User: The target is a nucleotidyltransferase from unclassified Chloroflexota, possibly a single domain of it: MKKEKIAESNLSLVQKFKQRLSAITGDVQIILFGSTARGDATEGSDIDICIIVPNLDRNIRDIILEIAWELSFEGGRVIAPVIVERKEIETGLLRFSPFFQTVTKEGIRV

The starting nanobody, numbered sequentially, is: QVQLQESGGGLVQPGGSLRLSCAASGTTLRYYPFGWYRQAPGKERELVASISARSRTKYAESVEGRFTISRDNVKNTLYLQMNSLKPEDTAMYYCRDFRSGSWGQGTQVTVSS

Backbone model:
Amino acid sequence: MKKEKIAESNLSLVQKFKQRLSAITGDVQIILFGSTARGDATEGSDIDICIIVPNLDRNIRDIILEIAWELSFEGGRVIAPVIVERKEIETGLLRFSPFFQTVTKEGIRV
Amino acid sequence: QVQLQESGGGLVQPGGSLRLSCAASGTTLRYYPFGWYRQAPGKERELVASISARSRTKYAESVEGRFTISRDNVKNTLYLQMNSLKPEDTAMYYCRDFRSGSWGQGTQVTVSS
Repeated sequence: MKKEKIAESNLSLVQKFKQRLSAITGDVQIILFGSTARGDATEGSDIDICIIVPNLDRNIRDIILEIAWELSFEGGRVIAPVIVERKEIETGLLRFSPFFQTVTKEGIRV
Repeated sequence: QVQLQESGGGLVQPGGSLRLSCAASGTTLRYYPFGWYRQAPGKERELVASISARSRTKYAESVEGRFTISRDNVKNTLYLQMNSLKPEDTAMYYCRDFRSGSWGQGTQVTVSS
């Protein structure tokens, strides 16, 4: 499969993820990062997404992981969510982490 | 660092049973989804069974009703119980941590008379 088709397929799957999550909870931001965002994903690559929620608790974390699991099964690719609370980025130390610097530099808002 | 070690494969007659194990370190089975894949010679790896963080399970149609995925959170070990084995189940079996994308080295299952 050409890299362009892989990136389009991966983005389409992430858009389905956003649609399902938005039906359950609003006010979430999803940023695609990693190899898909850089344009070098292969058929074996995971789909890395950063999910920014206003309030993180066990219920919302479990919902996100379940949707990712279901869509990974349907799409034949693993969706790998990293879940962060909005205030950790806005006022916390996470905004300075190598992880968040990567997401900010190469990420694509979905 | 995530490390996954499969074991439990072997040679078995059609209709037989095997239980595969995947010992994990550097990750936590309790909190993350995991899956079993298999790869027959000349074919791509295919997802056979998966278990979500909330212990929901899904199976490929070809193994549903015969295979059972489970985990032991104390031992941090993933299992695949394979019953009613068929020659078509012959493959190298791998576990995968869906959070990290890490694979094990695999364990061979051979079903032949």

Expert: All structures here, and all verdicts on whether binding rises, falls or holds, are computed rather than measured.

User: What happens with Y31D and S50D?

Expert: Computed binding goes down. These substitutions put acidic side chains in CDR1 and CDR2, but neither this candidate nor the starting design has a reliable pose, so contacts cannot explain the decline. The starting design remains the baseline.

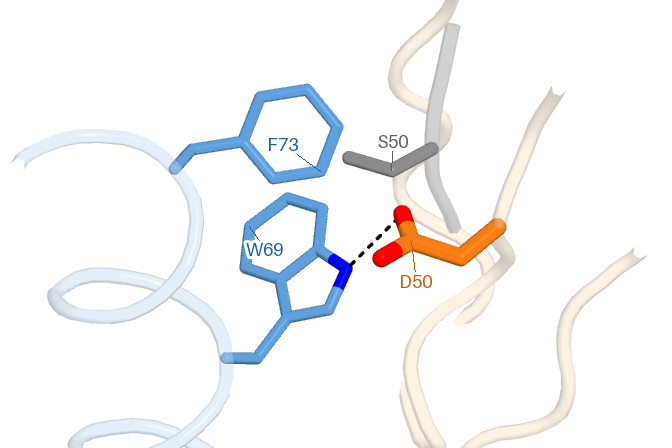
S50D is shown near target W69 and F73, with the old side chain gray, the new one orange and target residues blue, as in all the close-ups. Here and below, any dashes link polar atoms that lie close in one sampled model; the text counts only contacts that most of the models share.

User: What about A53P with T57S?

Expert: This is a better predicted binder and becomes the baseline. A credible pose appears, with CDR2 against a target helix: P53 rests on the target's L65, and S57 grazes its W69. Proline may steady the loop, though either substitution could be responsible.

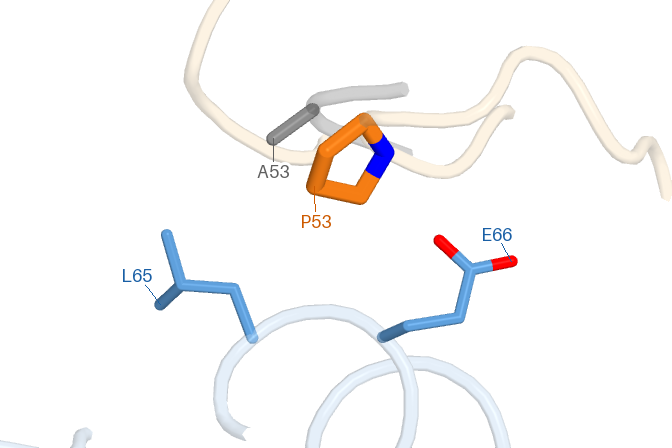
A53P is shown with target L65 and E66.

User: How do I51V, S52A and R56H fare together?

Expert: They are far inferior by the score, so the baseline stands. In its CDR2, S52 hydrogen-bonds to target E66, R56 forms salt bridges with target E66 and E70, and both lie against W69, which I51 only brushes. Alanine has no hydroxyl, and histidine is short and mostly neutral. Losing those polar links probably explains why the pose becomes uncertain.

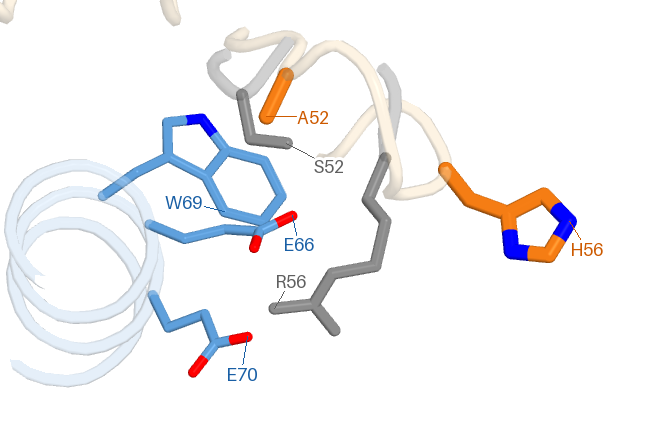
R56H and S52A are shown with target E66, W69 and E70.

User: And S52M with R56I?

Expert: Computed binding drops sharply, with no dependable pose, and the baseline is kept. Hydrophobic side chains might seem suited to the target's W69, but neither can replace the hydrogen bond or salt bridges to the neighboring glutamates. This patch appears to need polar partners too.

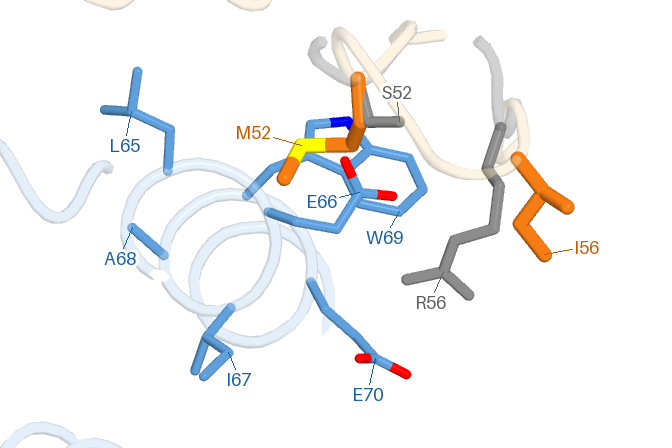
S52M and R56I are laid onto the baseline's pose beside target L65, E66, I67, A68, W69 and E70.

User: What do I51V and R99N do?

Expert: The candidate is superior by the score and takes over as the baseline. Valine skims target W69 just as isoleucine does, and CDR3 position 99 has no stable target contact with either side chain. The binder's Y31 even loses its packing against target R58, so the contacts leave this gain unexplained.

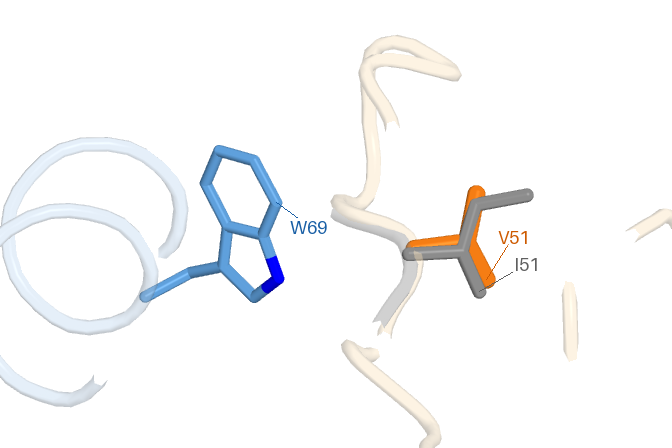
I51V is shown with target W69.

User: How about S52A with R96N?

Expert: It is a much poorer predicted binder, and neither substitution is kept. S52 can no longer offer a hydroxyl to target E66, while neutral asparagine in CDR3 cannot reproduce the salt bridge from R96 to D46, in a target loop. Either loss could account for the unreliable pose.

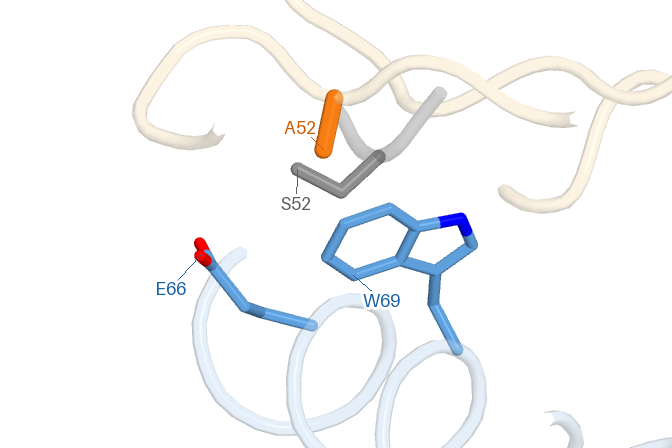
S52A is shown with target E66 and W69.

User: What comes of R54P and Y59P?

Expert: Computed binding falls steeply and the pose is unresolved, leaving the baseline in place. In CDR2, R54 leans on target E66 and makes a backbone hydrogen bond to it, while Y59 has only a glancing contact with target F73. Proline lacks a backbone NH and restricts the chain's shape, so it may break that bond or distort the loop.

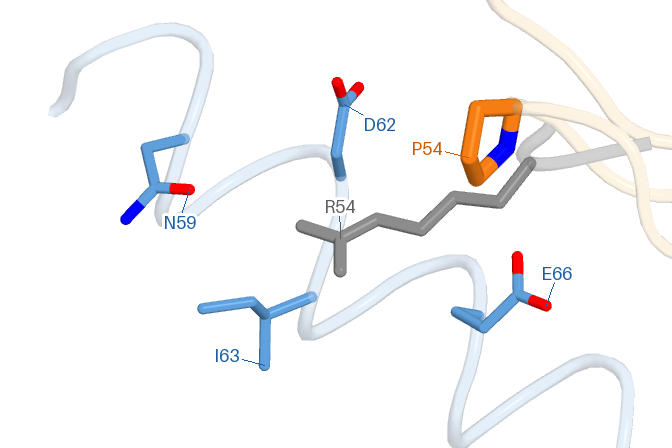
R54P is laid onto the baseline's pose beside target N59, D62, I63 and E66.

User: And R54H with R56H?

Expert: This pair is far inferior by the score and is dropped. Both arginines engage target E66, and R56 also reaches E70 and W69; with histidines, no trustworthy pose emerges. Histidine can keep a backbone hydrogen bond, so reduced reach and positive charge seem the likelier causes.

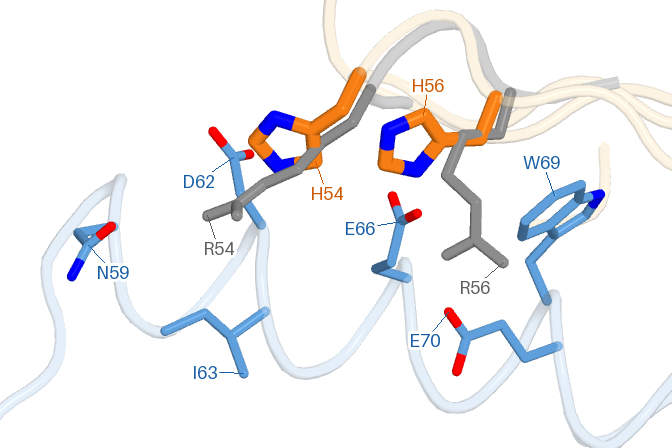
R54H and R56H are shown with target N59, D62, I63, E66, W69 and E70.

User: What about Y31G, S52G and S57F?

Expert: The result is a poorer predicted binder, so the baseline holds. G31 keeps a faint contact with target L65 but loses the one with R58. G52 gives up the hydrogen bond to E66 and the packing on W69, merely brushing both, and F57 touches W69 as lightly as serine does. The binder's P53 gains packing on E66 and W69, and R56 on E70, apparently without making up the deficit.

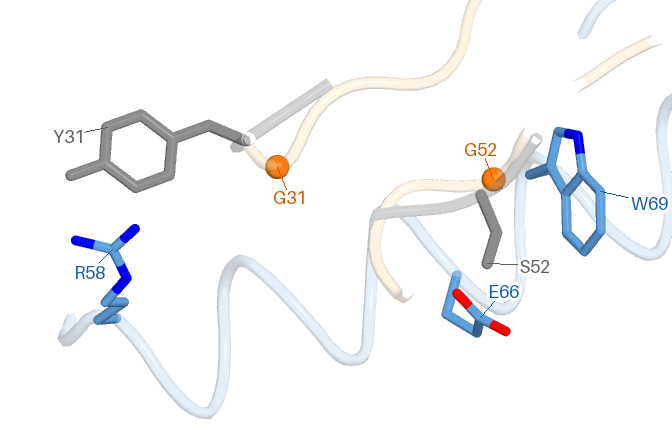
S52G and Y31G are shown with target R58, E66 and W69.

User: How does Y31D do with S50F?

Expert: Computed binding goes down a long way, and the candidate is set aside without a convincing pose. Y31 makes only light contacts with target R58 and L65, whereas S50 hydrogen-bonds to target W69. Phenylalanine cannot make that bond and may crowd the tryptophan, although the aspartate could share the blame.

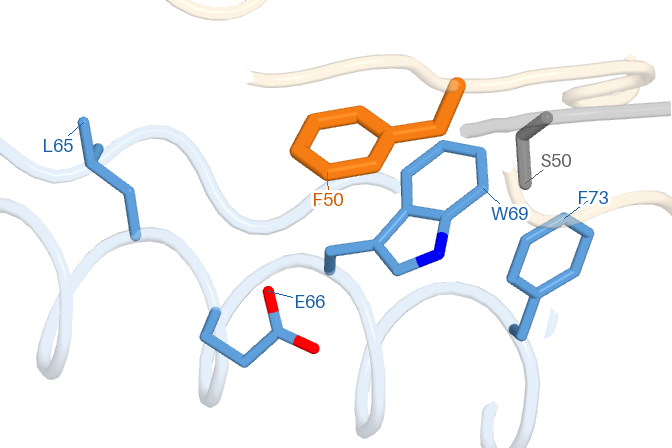
S50F is shown with target L65, E66, W69 and F73.

User: And K58F with F98L?

Expert: They make a much poorer predicted binder with no firm pose, and the baseline is unchanged. K58 in CDR2 lies against target W69 and F73, while F98 in CDR3 grazes target W69 and V78. Phenylalanine may fit less well than flexible lysine and brings no charge to this acidic helix; leucine offers less surface than the ring it replaces.

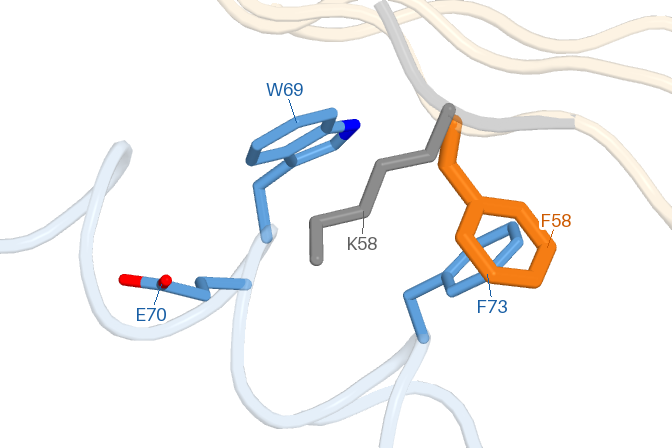
K58F is laid onto the baseline's pose beside target W69, E70 and F73.

User: What is the effect of Y32T and R96K?

Expert: The candidate is far inferior by the score and is not carried forward. In the baseline, Y32 of CDR1 packs against target L65 and R96 pairs with target D46; here the pose is doubtful. Lysine keeps the charge, so arginine's reach and forked tip may matter, but the change at 32 prevents a clean conclusion.

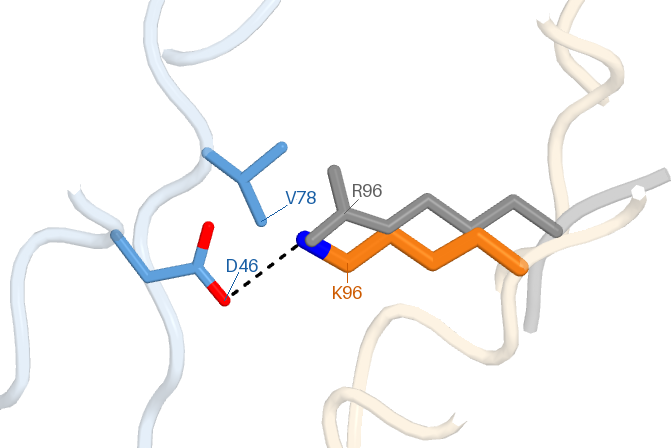
R96K is shown with target D46 and V78.

User: What about Y31E and V51T?

Expert: Computed binding is essentially unchanged, and the baseline stays. In place of tyrosine's light contacts, E31 forms salt bridges with target R58 and R61 and a backbone hydrogen bond to R61. T51 adds a backbone hydrogen bond to W69, which valine only skims. However, E31 also sits near the target's negative D62, and repulsion may cancel the benefit.

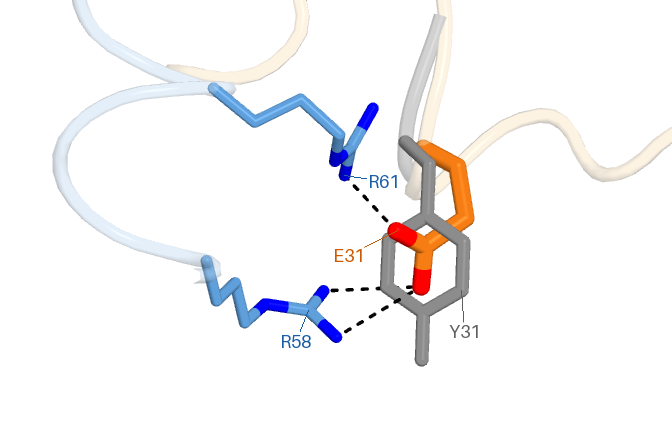
Y31E is shown with target R58 and R61.

User: And Y32L with R96L?

Expert: Computed binding plunges, so neither is adopted. Leucine at 32 could in principle replace tyrosine against target L65, but leucine at 96 cannot form a salt bridge with D46. The pose is again unreliable, as with asparagine or lysine there, which suggests a need for arginine.

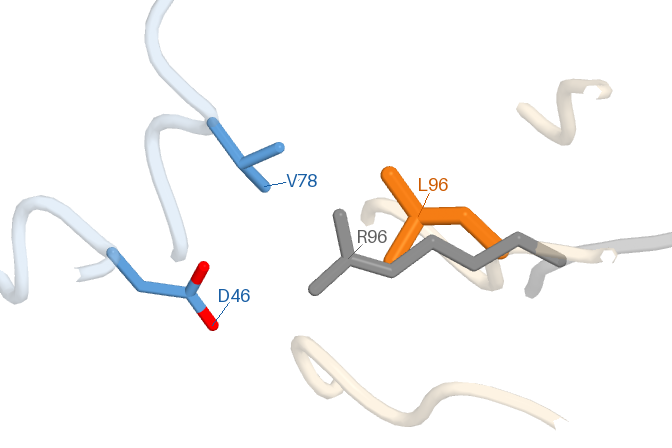
R96L is shown with target D46 and V78.

User: How do Y32N, V51I and F98W turn out?

Expert: This is a far better predicted binder and the new baseline. N32 trades packing on target L65 for a hydrogen bond to R61. W98 settles against target W69, S72 and V78, where phenylalanine makes only glancing contacts, and the binder's S50 gains packing on F73. The restored I51 still just brushes W69. The larger ring and the new hydrogen bond are plausible contributors, but neither is tested alone.

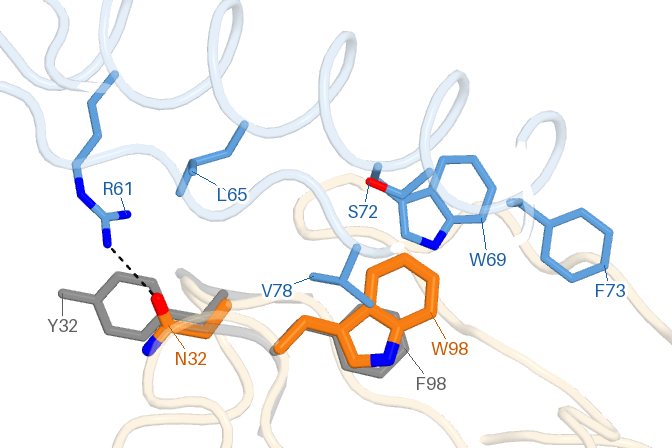
F98W and Y32N are shown with target R61, L65, W69, S72, F73 and V78.

User: What do S57T and G101L do?

Expert: The candidate is about level by the score, and the baseline is retained. T57 grazes target W69 as serine does. In CDR3, L101 packs against target D46, V78 and A80, where glycine scarcely meets D46. The contacts do not show why this extra packing brings no gain.

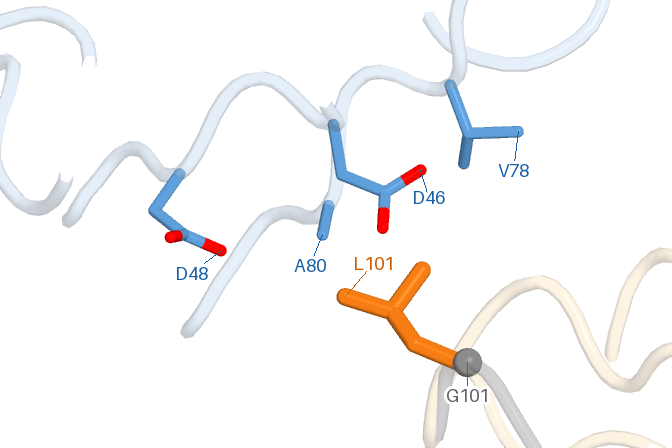
G101L is shown with target D46, D48, V78 and A80.

User: Which design is best overall?

Expert: The one carrying Y32N, A53P, T57S, F98W and R99N, a far better predicted binder than the start, with a confidently modelled interface: QVQLQESGGGLVQPGGSLRLSCAASGTTLRYNPFGWYRQAPGKERELVASISPRSRSKYAESVEGRFTISRDNVKNTLYLQMNSLKPEDTAMYYCRDWNSGSWGQGTQVTVSS

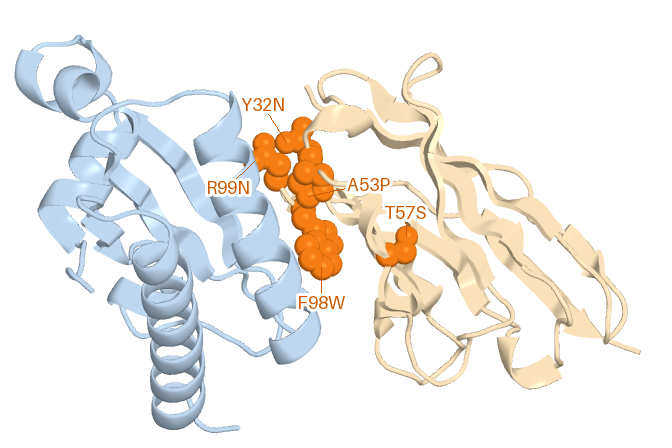
The final complex has the target in pale blue, the binder in pale orange and side chains that differ from the start as orange spheres.

User: What does this target want from a binder?

Expert: The predictions favor covering the target's W69 and F73 while pairing with the acids around them. Binder P33, S52, R56, K58 and W98 surround W69, and framework L47 joins S50 and K58 on F73. Small hydroxyl side chains suit 50 and 52, bonding to W69 and E66. Long, positive ones suit 54, 56 and 58: R54 lies against E66, R56 pairs with E66 and E70, and K58 with E70 and E74.

In CDR3, the predictions favor arginine at 96 for target D46 and a large aromatic at 98. In CDR1, Y31 packs on target R58, and its backbone and the polar N32 both bond to R61.

They disfavor losing the serine hydroxyls, replacing those positive residues, or adding prolines at 54 and 59, though every such substitution comes with others. Extra contacts around 31 or 101 do not necessarily raise computed binding.